User: The surface in question is a helical face of a Bacteroidia polymerase nucleotidyl transferase domain-containing protein, where aromatic side chains lie among acidic and polar ones. A nanobody covers it.

The target: MDKSEILQAIKTTAKQIMPSGTRVILFGSQARGDAREDSDWDILILLNKEKLDNSDHDNYSYPLFELGWNINAQIHPMLYTTKDWLKRKFSILYKNVEQEGIELC

The starting nanobody, numbered sequentially: QVQLVESGGGLVQAGDSLRLSCAASGLISSIYAMGWFRQAPGREREFVASINWKTGTTYGTDSVKGRFAISRDNAKNTMYLQMNSLKPEDTAVYYCAAFARLRGDVLKAYWGQGTQVTVSS

Here is the predicted structure of the unmutated complex.
């Protein structure tokens, strides 16, 4: 698969599995456009709820990992609630996502 | 903290069968899925087959359709790849992989060292 096909597969899967109000954001080298051929697809998932529970990884993170295996792409999901993400607003990661992130859904 | 050991590779003739095994140890309860990948010289590593460790659902790439079957033995914490009707283009190093939960809700891939499969014409 080429990069645009991989990106479309991620978007399609996210639309199928994420609850209403969820933000899914591509960041890192694939968002910047300087990715190497074997670069990861860094995906931030922000759930609109107060706390994560154990089933949230099963429902929202793992299906994207599995998609990556099935299409030969290294997909690395990160899962937070929006509330917990805001607590990280002074981190380098937060700044990078704010600067380079692309909303996927 | 997941360790994977592949076995069962070797030199075979076209048309032969071979069964690969991958024994998992360490933090086994954290595994979500296991799979097989292969890498031929000068090529990118490619997906072969996977099995969801929770549901038992399997997936396989089109190039091995009908010839390879993935399975598991939960009592032994071992995954298998049955390879039938082998072709020279199946020649590669075959890697076992696992997706598992690392502490702190981070998922990580763990890889075995690989086992060589060589199919002569």
């Amino acid at each position: 698969m080429d990069k645009s096909e991989i990106l479309q597969a991620i978007k399609t899967t996210a639309k199928q599995i994420m609850p209403s109000g969820t933000r899914v954001i591509l960041f890192g080298s694939q968002a910047r456009g300087d990715a190497r051929e074997d670069s990861d697809w860094d995906i931030l998932i922000l759930l609109n709820k107060e706390k994560l529970d154990n089933s949230d990884h099963d429902n929202y993170s793992y299906p994207l990992f599995e998609l990556g295996w099935n299409i030969n792409a290294q997909i690395h999901p990160m899962l937070y609630t929006t509330k917990d993400w805001l607590k990280r607003k002074f981190s380098i990661l937060y700044k990078n996502v704010e600067q380079e992130g692309i909303e996927l859904c | 903290q997941v360790q994977l050991v592949e076995s069962g590779g070797g030199l075979v003739q076209a048309g032969d069968s071979l069964r690969l095994s991958c024994a998992a140890s360490g933090l086994i309860s954290s595994i979500y899925a296991m799979g097989w990948f292969r890498q031929a010289p000068g090529r990118e590593r490619e997906f072969v087959a996977s099995i969801n460790w929770k549901t038992g659902t399997t997936y396989g790439t089109d190039s091995v359709k009908g010839r390879f079957a993935i399975s598991r033995d939960n009592a032994k914490n071992t995954m298998y790849l049955q390879m039938n009707s082998l072709k020279p283009e199946d020649t590669a190093v075959y890697y076992c992989a696992a997706f598992a939960r690392l502490r702190g809700d981070v998922l990580k891939a763990y890889w075995g060292q690989g086992t060589q499969v060589t199919v002569s014409s």

How should I read the results?

Advisor: Every structure and outcome is a prediction, with no measurement behind it. Each round makes substitutions in the running best, initially the starting nanobody, and is compared with it.

User: Round one is Y32N/L107P. Tyr32 in CDR1 rests against target Tyr62, and Leu107 in CDR3 against target Ser61. What happens?

Advisor: Computed binding goes down, and no reliable pose emerges. Shrinking both side chains may remove too much contact, though their effects cannot be separated.

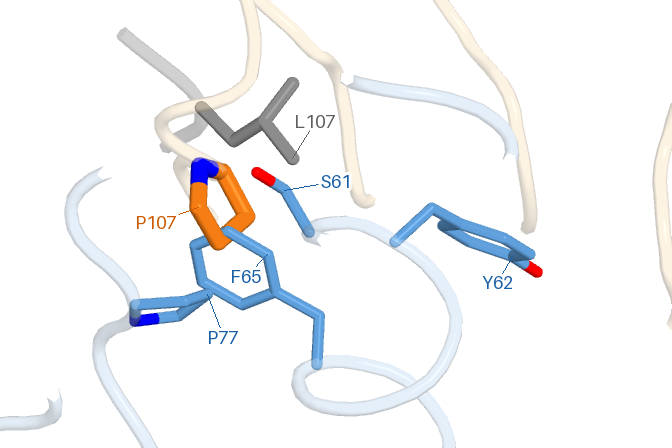
L107P overlaid on the earlier pose near target Ser61, Tyr62 and Phe65, with the old side chain gray, the new orange and target residues blue. These views use one predicted model apiece and draw its polar contacts as dashes; the text follows the consensus of the predictions, so the two can differ.

User: What about A97F/D105S in CDR3? Ala97 touches target Trp69, while Asp105 lies against target His57 and hydrogen-bonds to it through the backbone.

Advisor: The pair sends computed binding down, leaving the placement uncertain. Phenylalanine may be too bulky beside Trp69.

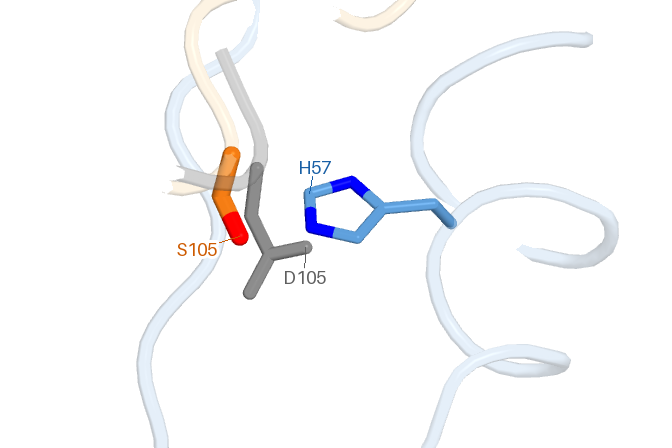
D105S overlaid on the earlier pose by target His57.

User: And Y59I/L107I? Tyr59 in CDR2 meets target Asn70, and Leu107 meets target Ser61.

Advisor: Down again goes computed binding. The model cannot place this variant convincingly, so the contacts offer no explanation.

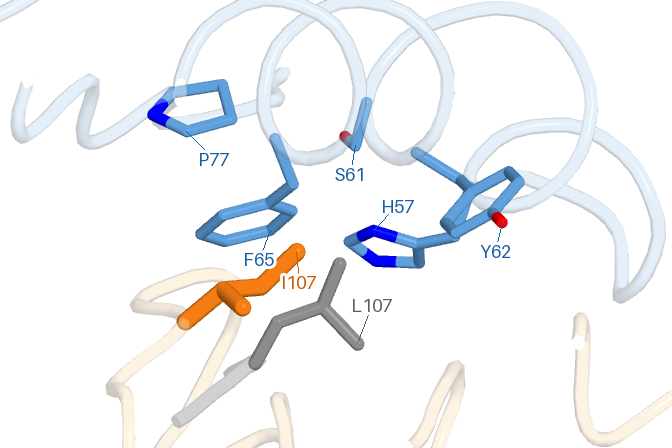
L107I near target Ser61, Tyr62 and Phe65.

User: Y32N/F99I changes Tyr32, on target Tyr62, and CDR3's Phe99, on target Phe65 and Trp69. Does binding move?

Advisor: Computed binding stays about level, so the starting design remains the running best. Asn32 hydrogen-bonds to target Asp58, and Ile99 touches target Tyr62, Phe65 and Trp69, but binder Asn52 loses its hydrogen bond to Tyr62. Gains and losses may cancel.

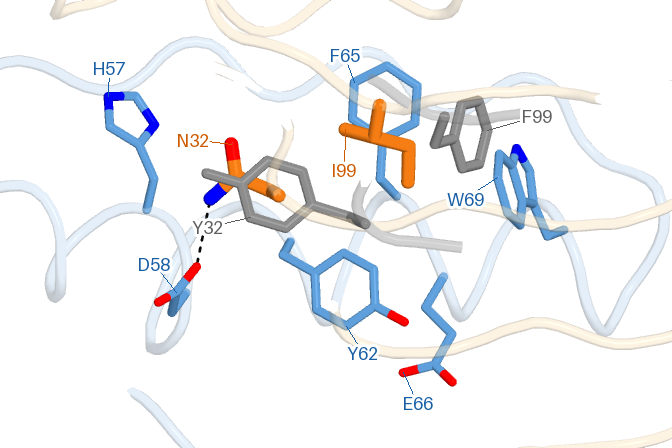
Y32N/F99I with target Asp58, Tyr62, Phe65 and Trp69.

User: In Y32Q/N52R, both old residues touch target Tyr62, and CDR2's Asn52 also hydrogen-bonds to it. The result?

Advisor: Computed binding drops, with no trustworthy pose. Two long, flexible polar side chains may cover that ring poorly.

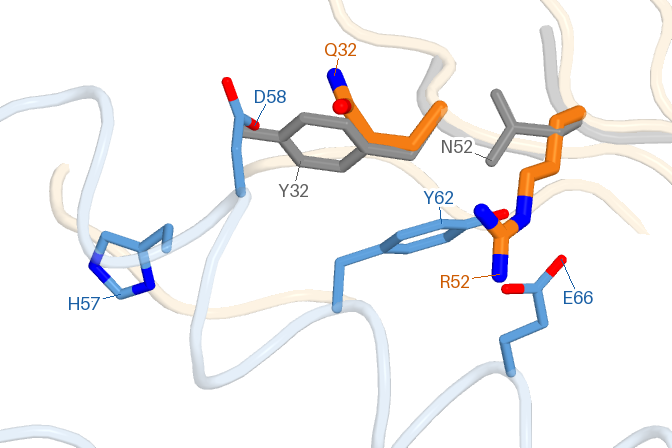
Y32Q/N52R overlaid on the earlier pose near target Asp58, Tyr62 and Glu66.

User: How does A33L/D105G fare? Ala33 in CDR1 touches target Tyr62, and Asp105 contacts target His57.

Advisor: Computed binding goes up, making this the running best. Leu33 reaches target Glu66 and Trp69, while Gly105 only grazes the target. Binder Asn52 leaves Tyr62 and, like binder Tyr32, hydrogen-bonds to Glu66; binder Arg101 gains a salt bridge to target Asp58. Added nonpolar contact and a freer loop could both help, but neither substitution is isolated.

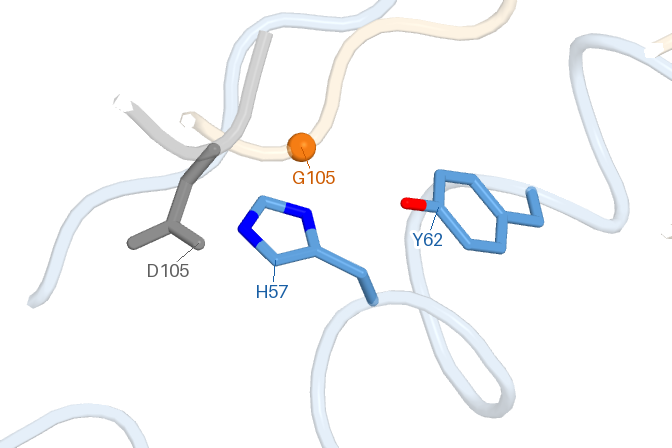
D105G beside target His57 and Tyr62.

User: Next is F99L alone. Phe99 sits against target Phe65 and Trp69.

Advisor: Computed binding goes up sharply, and F99L joins the running best. Leu99 keeps the Trp69 contact and gives up Phe65. A smaller hydrophobic side chain probably fits more comfortably here.

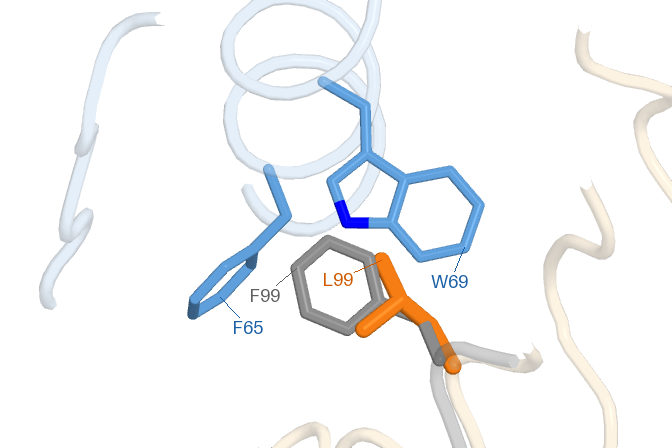
F99L with target Phe65 and Trp69.

User: What of G35Y/L107I? Gly35 in CDR1 just brushes target Trp69, and Leu107 now lies on target Tyr62 and Phe65.

Advisor: Computed binding goes far down, and the pose becomes unreliable. Tyrosine may crowd Trp69, although L107I has now appeared in two losing pairs and could contribute.

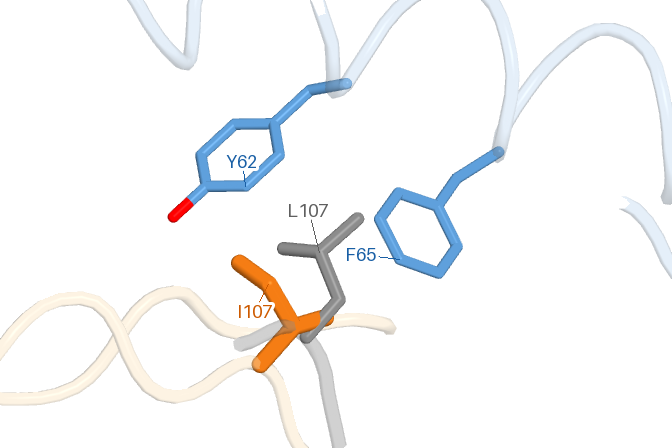
L107I overlaid on the earlier pose by target Tyr62 and Phe65.

User: And L107R by itself, replacing that same leucine on target Tyr62 and Phe65?

Advisor: It brings computed binding steeply down, without a dependable pose. A long, charged side chain presumably suits this aromatic patch poorly.

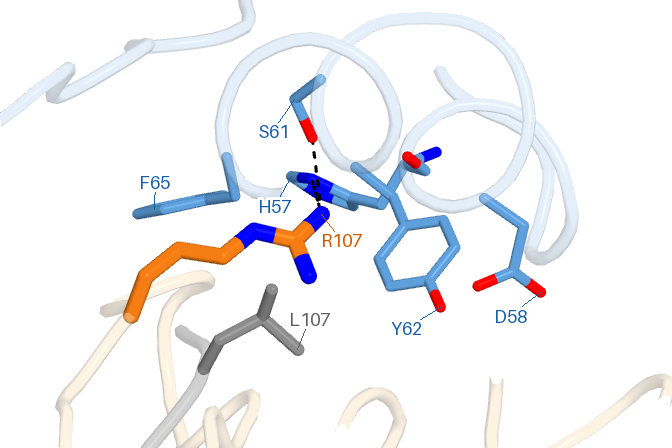
L107R near target Ser61, Tyr62 and Phe65.

User: Consider S50D/R101F. Ser50 in CDR2 hydrogen-bonds to target Asn70; Arg101 in CDR3 pairs with target Asp58 and leans on Tyr62.

Advisor: There is a large fall in computed binding, and no clear placement. Phenylalanine cannot form the salt bridge, and aspartate adds negative charge near an acidic face. Either could be costly.

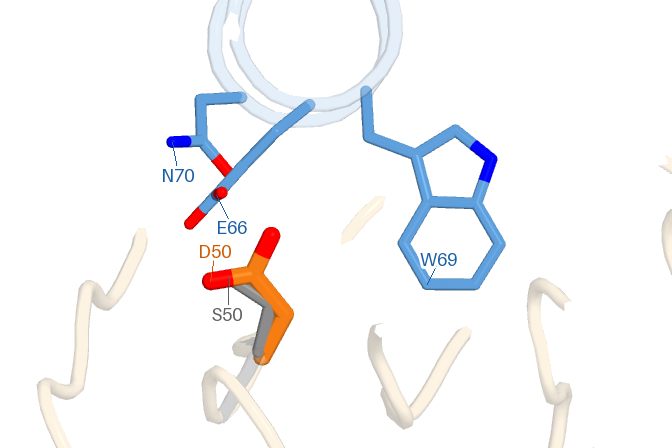
S50D overlaid on the earlier pose near target Glu66, Trp69 and Asn70.

User: What does N52D/Y59K do? Asn52 hydrogen-bonds to target Glu66, and Tyr59 touches target Asn70.

Advisor: Computed binding goes down. Lys59 forms a salt bridge with Glu66 and Asp52 hydrogen-bonds to target Tyr62, but binder Tyr32 switches from Glu66 to target Asp58, and binder Ser50 loses its bond to Asn70. Binder Glu44 also approaches the like-charged target Glu37. The new bridge apparently cannot offset this reshuffling.

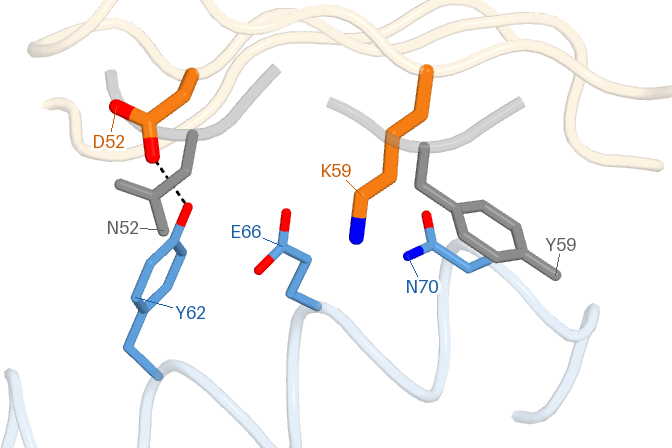
N52D/Y59K with target Tyr62, Glu66 and Asn70.

User: Then L33P/G105H? Leu33 rests on target Glu66 and Trp69, and Gly105 skims target His57 and Tyr62.

Advisor: Computed binding sinks a long way. Pro33 keeps the same partners, and His105 touches target Leu52 and His57, hydrogen-bonding to the latter. However, binder Arg101 loses target Asp58 and Tyr62, and binder Tyr32 loses its bond to Glu66. Those contacts may be worth more than the new ones.

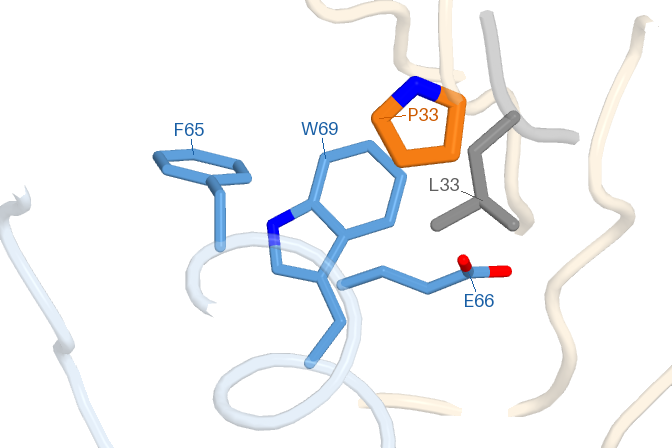
L33P with target Phe65, Glu66 and Trp69.

User: How about Y32F/L107P? Tyr32 touches target Tyr62 and hydrogen-bonds to Glu66, while Leu107 covers target Tyr62 and Phe65.

Advisor: Up goes computed binding, and both substitutions enter the running best. Phe32 stays on Tyr62 without the hydrogen bond, and Pro107 lies on Phe65. Proline may steady the loop, but it was also in round one's losing pair, so its partner or the surrounding sequence seems to matter.

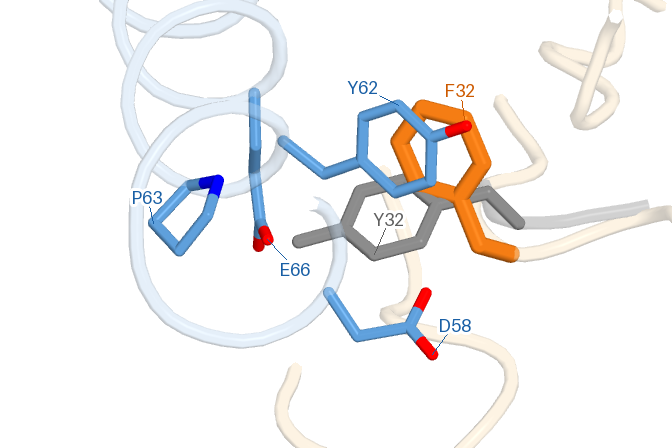
Y32F with target Asp58, Tyr62 and Glu66.

User: R101M/V106L changes Arg101, on target Asp58 and Tyr62, and CDR3's Val106, which hardly reaches target Phe65. What follows?

Advisor: Computed binding goes down heavily. Met101 touches target His57 and Tyr62, and Leu106 finds no lasting partner. The missing salt bridge is the likeliest cause.

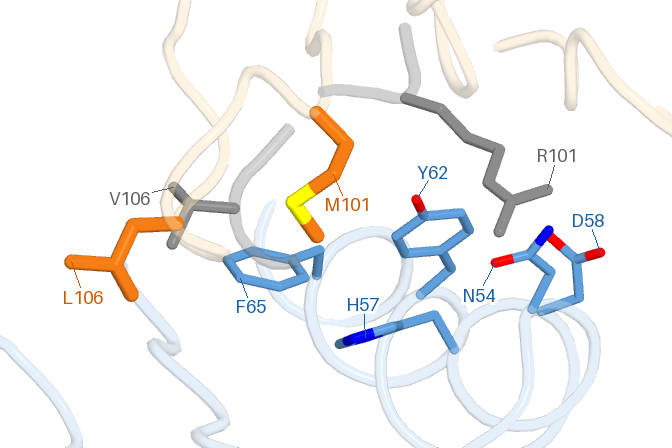
R101M/V106L near target His57, Asp58, Tyr62 and Phe65.

User: And L99I/G104P? Leu99 contacts target Trp69, while Gly104 in CDR3 has no consistent partner.

Advisor: This takes computed binding far down. The nanobody shifts, with Ile99 touching target Phe65 and Trp69 and Pro104 grazing target His57. Proline may distort the loop, or isoleucine's branching may fit less well than leucine's.

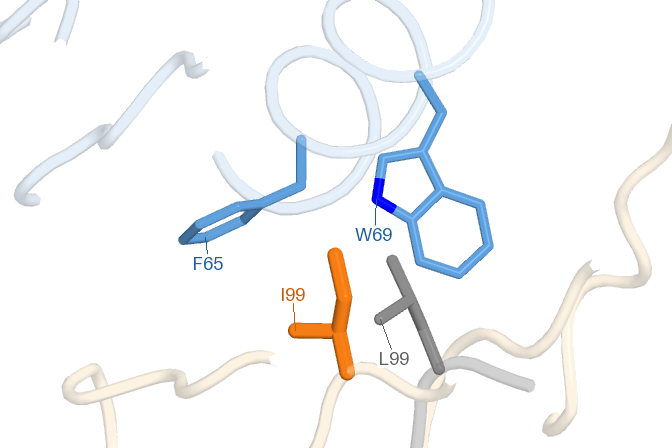
L99I with target Phe65 and Trp69.

User: What about F32Y/R101N? Phe32 lies on target Tyr62, and Arg101 contacts both that ring and target Asp58.

Advisor: Computed binding goes down by a wide margin. Tyr32 regains its bond to target Glu66 and Asn101 hydrogen-bonds to Tyr62, but the salt bridge disappears. Every replacement of Arg101 accompanies a large loss, which suggests its charge matters, though none is tested alone.

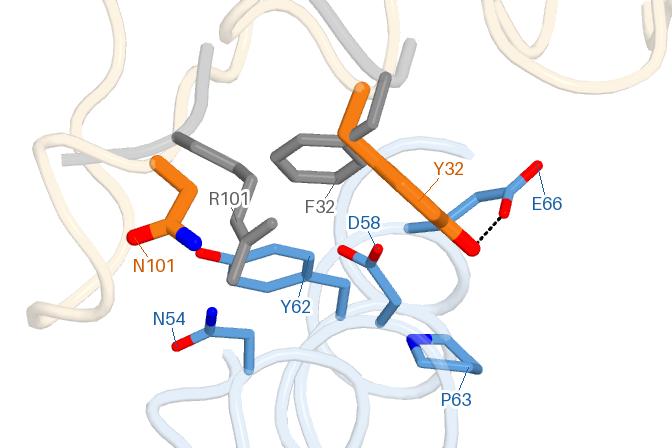
F32Y/R101N with target Asp58, Tyr62 and Glu66.

User: Which design comes out best, and what does this target want?

Advisor: The best carries Y32F/A33L/F99L/D105G/L107P, with a confidently modelled interface and computed binding far above the start.

Its sequence: QVQLVESGGGLVQAGDSLRLSCAASGLISSIFLMGWFRQAPGREREFVASINWKTGTTYGTDSVKGRFAISRDNAKNTMYLQMNSLKPEDTAVYYCAALARLRGGVPKAYWGQGTQVTVSS

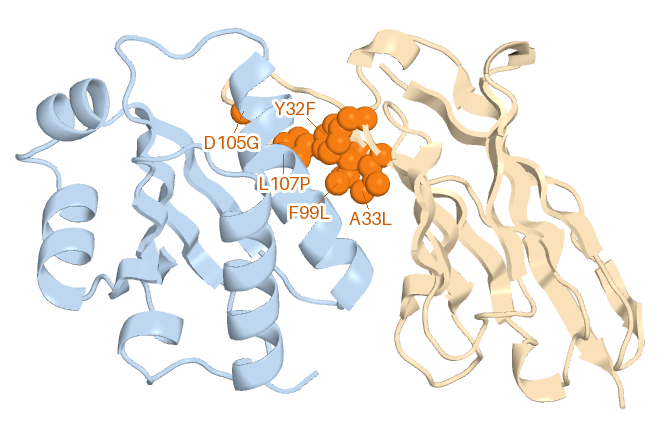
The whole final complex, target pale blue and binder pale orange, with side chains that differ from the start as orange spheres.

The predictions favor a close-fitting hydrophobic cover for target Trp69, supplied by binder Leu33, Ala97, Leu99 and framework Phe37 and Phe47. Leucine over phenylalanine at 99 is the only gain traced to a single substitution. Binder Phe32 gives target Tyr62 an aromatic partner, and binder Pro107 gives target Phe65 a compact nonpolar one.

Around that core, they favor positive Arg101 opposite target Asp58, neutral hydrogen bonders Asn52 and Ser50 opposite target Glu66 and Asn70, Tyr59 against Asn70, and glycine at binder position 105.

They argue against arginine at binder position 107 and, less directly because the substitutions are paired, against removing Arg101, bulky rings at 35 or 97, aspartate at 50 or 52, and proline at 33 or 104.